Student: What surface of RecX, a regulatory protein from Mycobacterium ulcerans, does this nanobody cover?

The target: MTVSFPPPSTSEPSREEQARALCLRLLTARSRTRAELAGQLAKRGYPEDVGDRVLDRLTAVGLVDDADFAADWVQSRRANAGKSRRALAAELQAKGVDQDVIGTALAGLDAGAERGRAEQLVRTKLRREKLTEDDARVTRRLVAMLARRGYSQTVACEVVIAELAAERDRRRV

The starting binder: QLQLVESGGGLVQAGGSMRLSCAASRNSIRNIMGWHRQAPGKQRELVAKIAIEITEYADSVKGRFTISRDNTKNTVYLQMNSLKVEDTAVYYCAALVNGHELSYWGQGTQVTVSS

Structure prediction before any mutation:
């Protein structure tokens, strides 16, 4: 198939060039999923066919890569926020990452590492806790904190009970 | 997960040139890539960074240093010209992932500029 290109006529950018420039500006600040960029283009009124051509080219050169985005997101959110497998899946789904891609990104997580992260979160919170409340109140609050991060109630309860006991032992006068 | 390997450091006379390389273990085009340096007894400082095509430089190296990227080799370069004794430092390659939430660092390469 032969494509005929018009000669460059002016410095005025085409709609496709404008769409590409927007995507590059957004990508300079941080990585984005294809769906996130498509949403920004649609919000600005770019036709879907123009947006798809831009996103296909950005994907071809590796500037858009949902698999790589998901892998980086999983590693980053685990390291900085202690999010569970369930929470990470929900976040990636909200960003429009395909389910097969999400599954691949989460495949390396194991229960031991997840539990260790929950233990660290609780330890950090307990360091700043006055422990003037009874243990039932402290436990409910910390289990709720872990539940909001997507940990199961069984893991959350086990971790909080063990860590609270250990913290009281460290503080014994 | 992302490994960075620096090369190209060594001894060079003042006024000379040197090129550092940073090979990434996978495609790094989506990352903000940078060179930092740490002189003895000083804090690590940003020297240059590149995000897609946008470059930034520390004032102390503007006009002398150039950061560039070869995406076919997953490699970032730091071309250093008109080297001064105060450029002596360990130079580290860094990749910033997802903004600044996660960073990867190389082990560093020594650059020594003799008078």
């Amino acid at each position: 198939m032969t494509v005929s290109f018009p000669p460059p006529s002016t410095s005025e950018p085409s709609r496709e060039e404008q769409a590409r420039a927007l995507c590059l500006r957004l990508l300079t600040a941080r990585s984005r999923t294809r769906a996130e960029l498509a949403g920004q283009l649609a919000k600005r009124g770019y036709p879907e066919d123009v947006g798809d051509r831009v996103l296909d080219r950005l994907t071809a050169v590796g500037l858009v890569d949902d698999a790589d985005f998901a892998a980086d997101w999983v590693q980053s959110r685990r390291a900085n926020a202690g999010k569970s497998r369930r929470a990470l899946a929900a976040e990636l789904q909200a960003k429009g990452v395909d389910q097969d891609v999400i599954g691949t990104a989460l495949a390396g997580l194991d229960a031991g590492a997840e539990r260790g992260r929950a233990e660290q979160l609780v330890r950090t919170k307990l360091r700043r806790e006055k422990l003037t409340e009874d243990d039932a109140r402290v436990t409910r609050r910390l289990v709720a904190m872990l539940a909001r991060r997507g940990y199961s109630q069984t893991v959350a309860c086990e971790v909080v009970i063990a860590e609270l006991a250990a913290e009281r032992d460290r503080r014994r006068v | 997960q992302l490994q960075l390997v620096e090369s190209g450091g060594g001894l060079v006379q003042a006024g000379g040139s040197m090129r550092l390389s940073c090979a990434a273990s996978r495609n790094s085009i989506r990352n903000i890539m940078g060179w930092h340096r740490q002189a003895p007894g000083k804090q690590r400082e940003l020297v240059a960074k590149i995000a897609i095509e946008i470059t930034e430089y520390a004032d102390s190296v503007k006009g002398r240093f150039t950061i560039s990227r070869d995406n076919t080799k997953n490699t970032v370069y730091l071309q250093m010209n008109s080297l001064k004794v105060e450029d002596t430092a360990v130079y580290y390659c860094a990749a910033l992932v997802n903004g600044h939430e996660l960073s990867y660092w190389g082990q560093g390469t020594q650059v020594t500029v003799s008078s």

Tutor: It covers a largely nonpolar patch around the target's Leu27, Thr28 and Leu63, a loop bearing Ser31, and a helical stretch with acidic Asp68 and Asp72. Numbering is sequential along each chain, without an antibody scheme. All structures and binding effects here are computed, not measured.

Student: The binder's Ala51, in CDR2, rests against target Thr28. What does phenylalanine in its place do?

Tutor: The variant ranks better and becomes the working design. Phe51 reaches target Leu27 as well as Thr28, so the ring probably covers nonpolar surface that a methyl group leaves open.

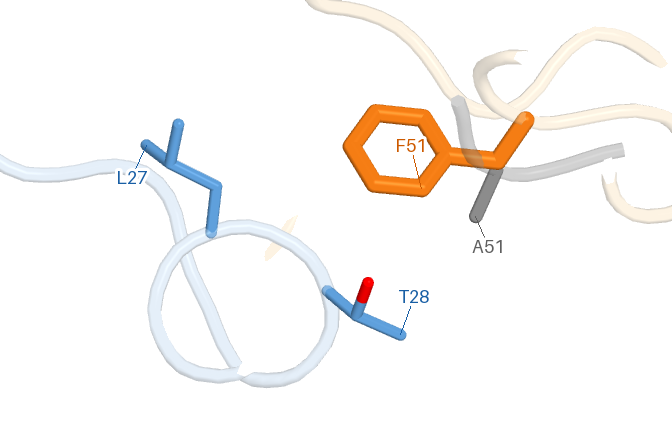
Phenylalanine (orange) in place of Ala51 (gray), with target Leu27 and Thr28 (blue). Here and below, any dashes link polar atoms that lie close in one sampled model; the text follows the consensus of the predictions, so the two can differ.

Student: What about tyrosine in place of Asn31, valine in place of Ile54 and glycine in place of His100? Asn31 has no stable contact, Ile54 grazes target Thr28, and His100 lies against target Trp73 and Ser76.

Tutor: Predicted affinity rises sharply, and all three are kept. Tyr31 lies against target Asp72 and hydrogen-bonds to it, while Val54 and Gly100 make no lasting contact. Tyrosine's reach may help, but no replacement can be credited alone.

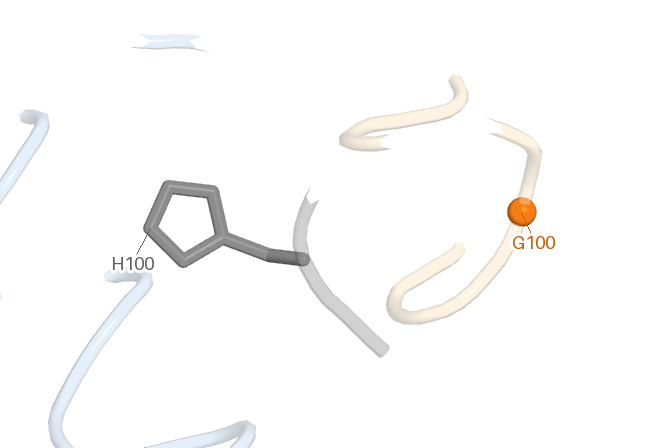
Glycine in place of His100, with the earlier binder overlaid on the new pose.

Student: And glutamate in place of Leu96, with glycine in place of Asn98? Leu96 has no steady partner; Asn98 touches target Arg30 and hydrogen-bonds to the target's Ser31 backbone.

Tutor: The pair is predicted to be neutral, so the working design stands. Glu96 finds no partner either, and Gly98 only skims the target from Leu27 to Ser31, suggesting that the asparagine's contacts are dispensable.

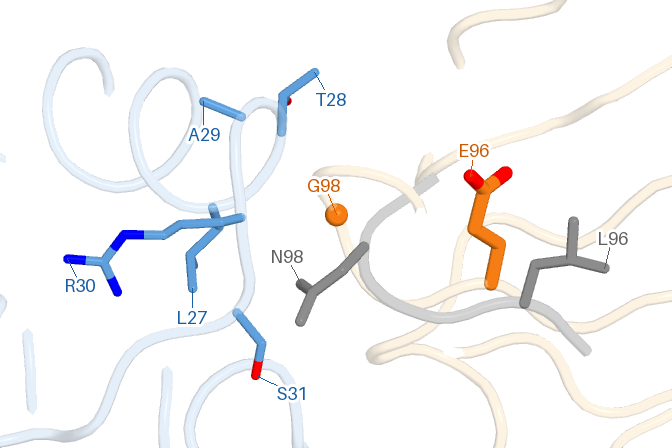
Glycine in place of Asn98 and glutamate in place of Leu96, with target Leu27 through Ser31.

Student: Suppose asparagine returns in place of Tyr31, which bonds to target Asp72, with phenylalanine in place of the unengaged Gly100?

Tutor: The ranking hardly moves, and neither is adopted. Asn31 loses the contact, while Phe100 nestles among target Ser31, Phe69, Asp72, Trp73 and Ser76. A gain may be offsetting a loss.

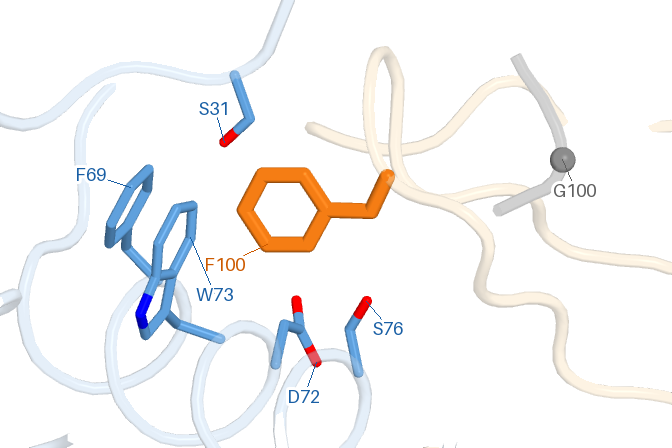
Phenylalanine in place of Gly100, overlaid, with target Ser31, Phe69, Asp72, Trp73 and Ser76.

Student: Binder Tyr104 also hydrogen-bonds to target Asp72. How does asparagine fare in its place?

Tutor: It ranks about level, and tyrosine stays. Asn104 has no stable contact, so that bond seems expendable here, perhaps because other binder residues already engage Asp72.

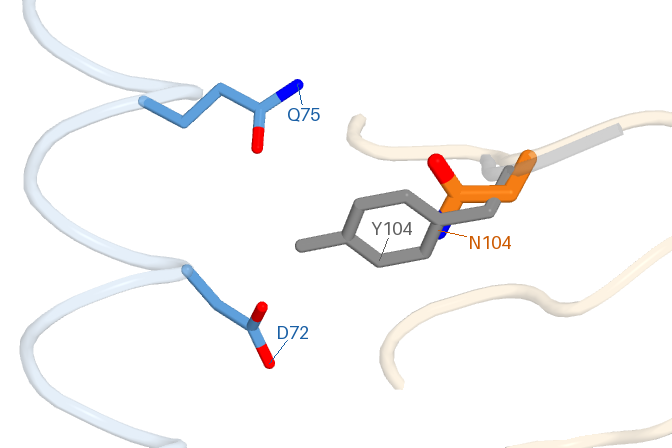
Asparagine in place of Tyr104, with target Asp72 and Gln75.

Student: What of glycine in place of both Val97 and Asn98? Val97 brushes target Ser31 and Asp72, and Asn98 meets target Arg30 and Ser31.

Tutor: The calculation favors this, and both join the working design. Gly97 hydrogen-bonds through its backbone to target Ser31, while Gly98 makes only glancing contact. Removing the side chains plausibly lets the CDR3 main chain approach the target loop.

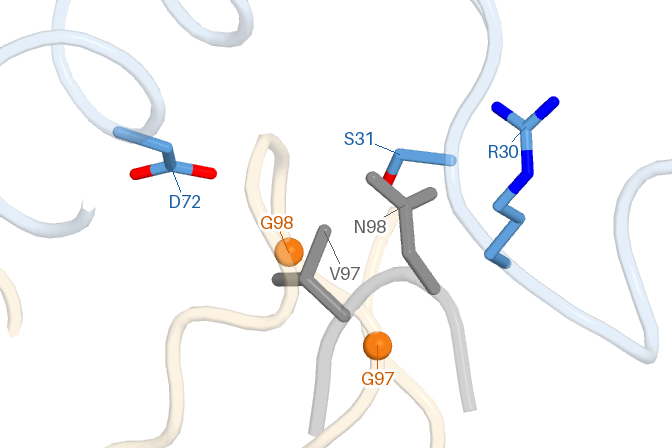
Glycines in place of Val97 and Asn98, overlaid, with target Arg30, Ser31 and Asp72.

Student: And glutamine in place of Asn27, which grazes target Val61, with lysine in place of Ile52, which sits against target Leu24 and Leu63?

Tutor: This ranks far lower and is dropped. No reliable pose emerges, so contacts cannot explain it, though a charge against two leucines would likely be costly.

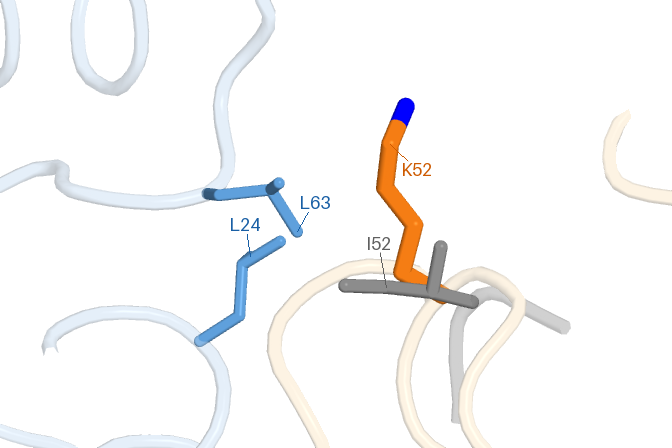
Lysine in place of Ile52, with target Leu24 and Leu63.

Student: The backbone of binder Gly100 now hydrogen-bonds to target Ser76. What happens with threonine in its place?

Tutor: Predicted affinity falls, so glycine stays. Thr100 merely brushes target Ala29 and Arg30, and binder Gly97 loses its bond to the target's Ser31 backbone, although other bonds form. Since phenylalanine is tolerated in an earlier combination, altered loop shape seems a likelier cause than size.

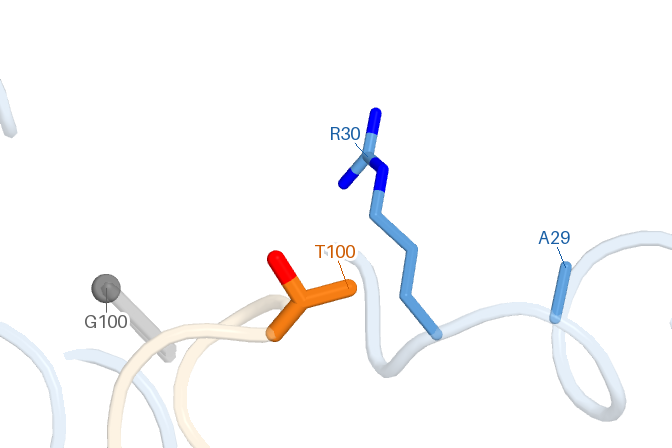
Threonine in place of Gly100, overlaid, with target Ala29 and Arg30.

Student: What about tyrosine in place of Ile29 and valine in place of the binder's Arg30? Ile29 touches target Gly62 and Leu63; the arginine contacts target Ser31 and Leu63 and forms salt bridges with Asp68 and Asp72.

Tutor: The variant is strongly disfavored and set aside. Its placement is too uncertain to read contacts from. Losing the positive charge between two aspartates is a plausible cause, though tyrosine may contribute.

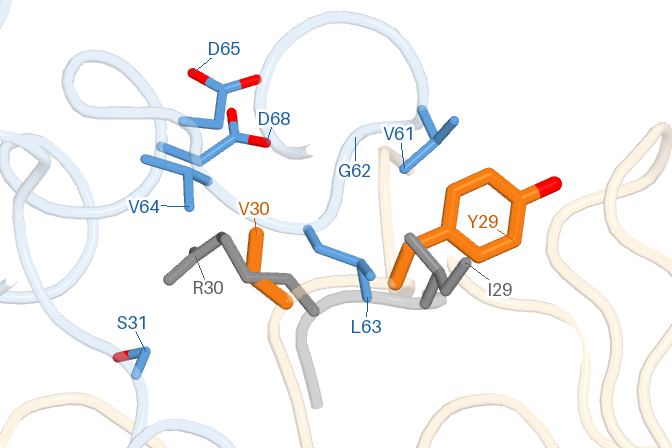
Valine in place of binder Arg30 and tyrosine in place of Ile29, with target Ser31, Gly62, Leu63 and Asp68.

Student: And isoleucine in place of Phe51, with asparagine in place of Tyr104? Phe51 now covers target Leu27, Thr28 and Leu63, and Tyr104 bonds to target Asp72.

Tutor: Predicted affinity falls steeply, and neither is kept. Ile51 reaches only Thr28, and Asn104 holds nothing steadily. Because Asn104 alone is neutral in an earlier design, the missing ring at 51 is the likelier cause.

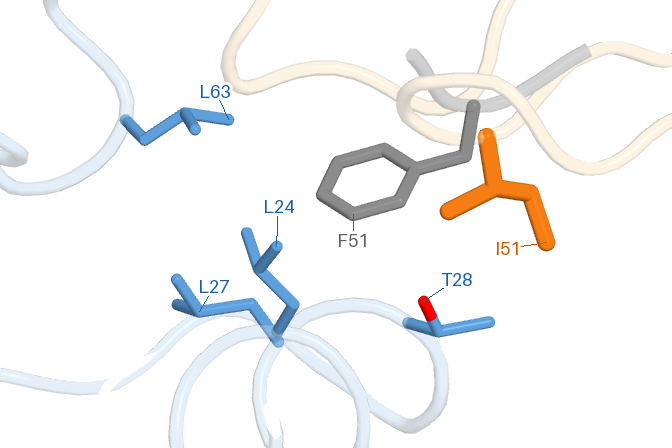
Isoleucine in place of Phe51, with target Leu24, Leu27, Thr28 and Leu63.

Student: How about glutamate in place of Leu96, with tyrosine in place of Leu102? Leu96 still lacks a partner, while Leu102 lies on target Asp72, Gln75 and Ser76.

Tutor: This is predicted to be beneficial and becomes the working design. Glu96 rests against target Arg30 and hydrogen-bonds to Ser31; Tyr102 just grazes target Ser76 and Asn80. A carboxylate suits that polar, basic loop. Glutamate makes no such contacts in its earlier, neutral pairing, so its value probably depends on the surrounding CDR3.

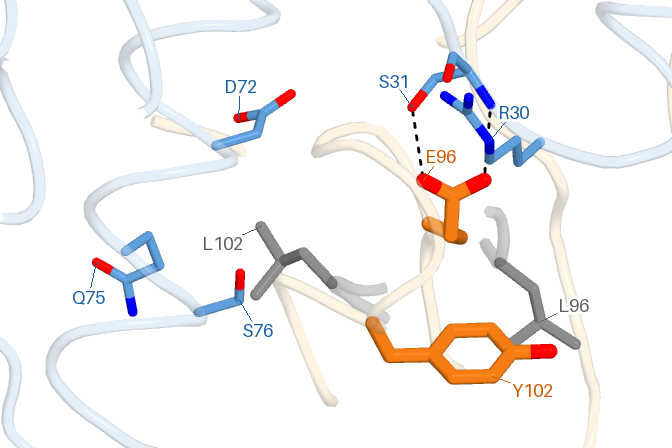
Tyrosine in place of Leu102 and glutamate in place of Leu96, with target Arg30, Ser31, Asp72, Gln75 and Ser76.

Student: Consider methionine in place of Ile29, tryptophan in place of binder Arg30 and arginine in place of Gly97. On the target, Ile29 touches Gly62, the existing arginine bridges Asp68 and Asp72, and Gly97 bonds to Ser31.

Tutor: The variant ranks far worse and is discarded. The binder docks differently: Met29 meets the target's N-terminus, Trp30 lies on the leucine patch, and Arg97 bonds to the backbone of target Leu27 and Arg30. These contacts apparently cannot make up for the original arrangement with its salt bridges.

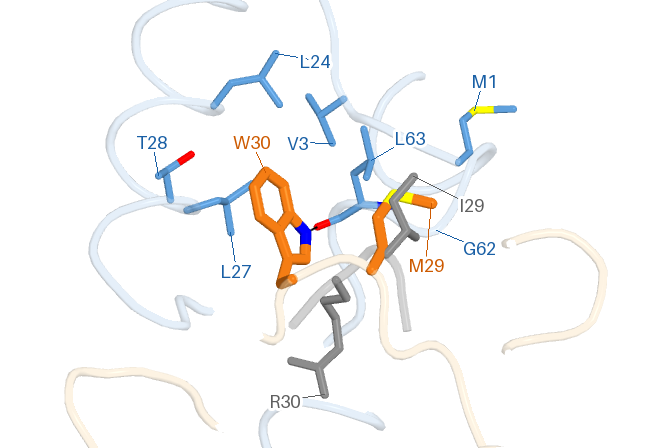
Tryptophan in place of binder Arg30 and methionine in place of Ile29, with target Met1, Val3, Leu24, Leu27 and Leu63.

Student: What of tyrosine in place of Ile32, leucine in place of Gly98 and asparagine in place of Tyr102? Ile32 touches target Arg30, Gly98's backbone bonds to target Ser31 and Arg77, and Tyr102 skims target Ser76 and Asn80.

Tutor: They are predicted to be strongly deleterious and are not retained. The pose shifts, with Tyr32 grazing target Thr28, Leu98 against target Thr28 and Arg30, and Asn102 bonding to the target's Asp72 backbone. Added bulk may spoil CDR3's close approach, but the effects cannot be separated.

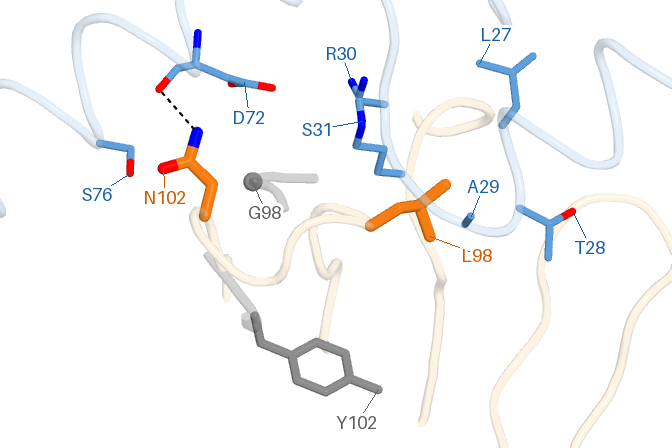
Leucine in place of Gly98 and asparagine in place of Tyr102, overlaid, with target Thr28, Arg30, Ser31 and Asp72.

Student: And asparagine in place of Tyr31, which engages target Asp72, with valine in place of Phe51, which spans target Leu27, Thr28 and Leu63?

Tutor: That ranks much lower, so both rings stay. Asn31 bonds to Asp72 without tyrosine's packing, and Val51 touches only Thr28. As with isoleucine, a smaller branched side chain at 51 seems unable to span the patch, though both replacements may matter.

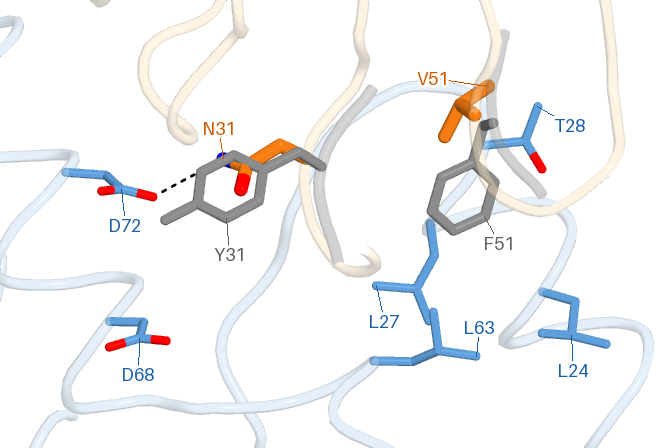
Valine in place of Phe51 and asparagine in place of Tyr31, with target Leu27, Thr28, Leu63 and Asp72.

Student: Binder Ser103 sits against target Asp72 and hydrogen-bonds to its backbone. What does glutamine in its place do?

Tutor: Predicted affinity falls sharply, and serine stays. Gln103 has no lasting contact, the pose shifts, and binder Arg30 loses its salt bridge to target Asp68. The site probably needs a short hydrogen-bond donor.

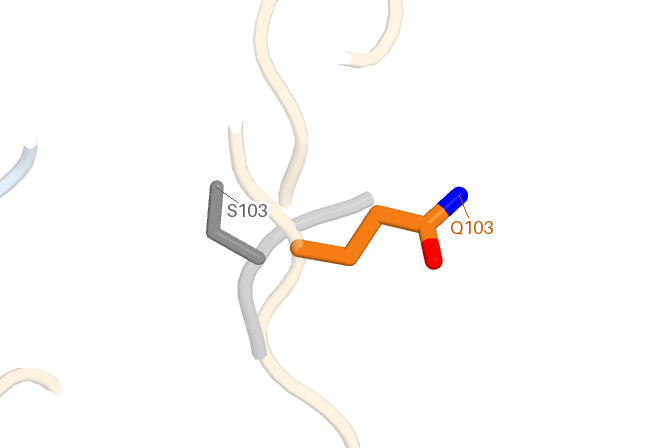
Glutamine in place of Ser103, with the earlier binder overlaid on the new pose.

Student: What about tyrosine in place of Ile32, histidine in place of Glu96 and threonine in place of Gly98? Ile32 and Glu96 touch target Arg30, and Glu96 and Gly98 bond to target Ser31.

Tutor: The calculation disfavors them, leaving the working design unchanged. In a shifted pose, Tyr32 and His96 lack stable contacts, while Thr98 bonds to the backbone of target Leu27, Arg30 and Ser31. Those bonds seemingly do not repay the losses, which include the salt bridge to target Asp68.

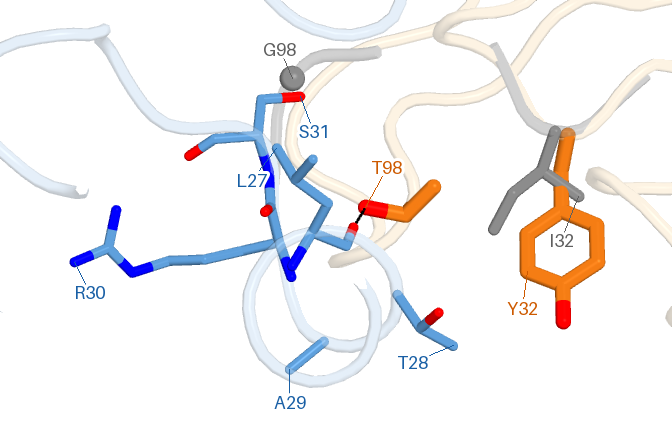
Threonine in place of Gly98 and tyrosine in place of Ile32, overlaid, with target Leu27 through Ser31.

Student: And proline in place of Ile32, aspartate in place of Glu96 and valine in place of Tyr102? Ile32 and Glu96 hold the target's Ser31 loop, and Tyr102 brushes target Ser76 and Asn80.

Tutor: This ranks far worse and is not adopted. The pose moves, and none of the new residues keeps a steady contact. Aspartate may be too short to reach the loop, or proline may distort the binder's backbone.

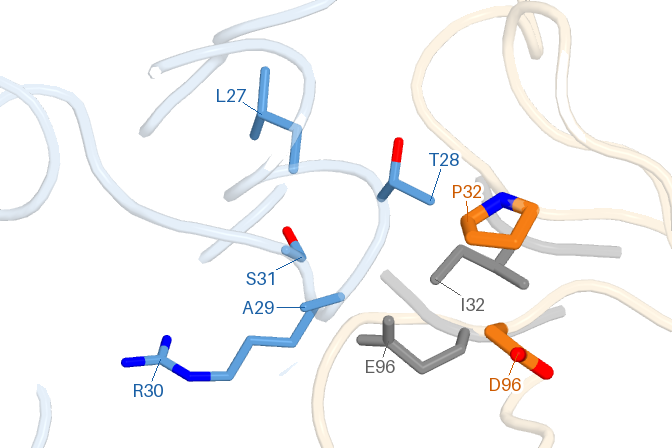
Proline in place of Ile32 and aspartate in place of Glu96, with target Leu27 through Ser31.

Student: Which design ranks highest overall?

Tutor: The one carrying Tyr31, Phe51, Val54, Glu96, Gly97, Gly98, Gly100 and Tyr102. It ranks far above the start, and its interface is confidently predicted.

Its sequence: QLQLVESGGGLVQAGGSMRLSCAASRNSIRYIMGWHRQAPGKQRELVAKIFIEVTEYADSVKGRFTISRDNTKNTVYLQMNSLKVEDTAVYYCAAEGGGGEYSYWGQGTQVTVSS

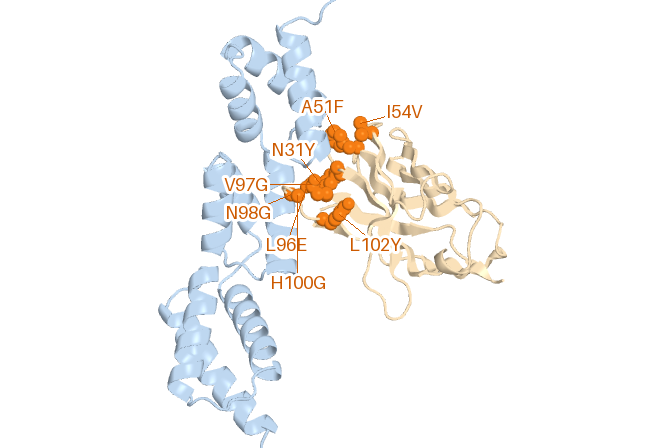
The final complex, with the target pale blue, the binder pale orange and the changed side chains as orange spheres.

Student: So what does this target want from a binder?

Tutor: At the target's acidic Asp68 and Asp72, the predictions favor a binder arginine at 30 bridging both, supported by tyrosine at 31 and a small serine at 103. Over target Leu27, Thr28 and Leu63, they favor an aromatic ring at binder position 51, probably with a nonpolar neighbor at 52. At the target's Ser31 loop, they favor binder glutamate at 96 followed by glycines, whose backbone bonds to target Ser31 and Arg77.

They disfavor variants that remove the bridging arginine, shrink 51, put lysine at 52, lengthen 103, or add side chains at 97 or 98 or threonine at 100. Single replacements support the preferences at 51, 100 and 103; the rest are inferred from combinations and are less certain.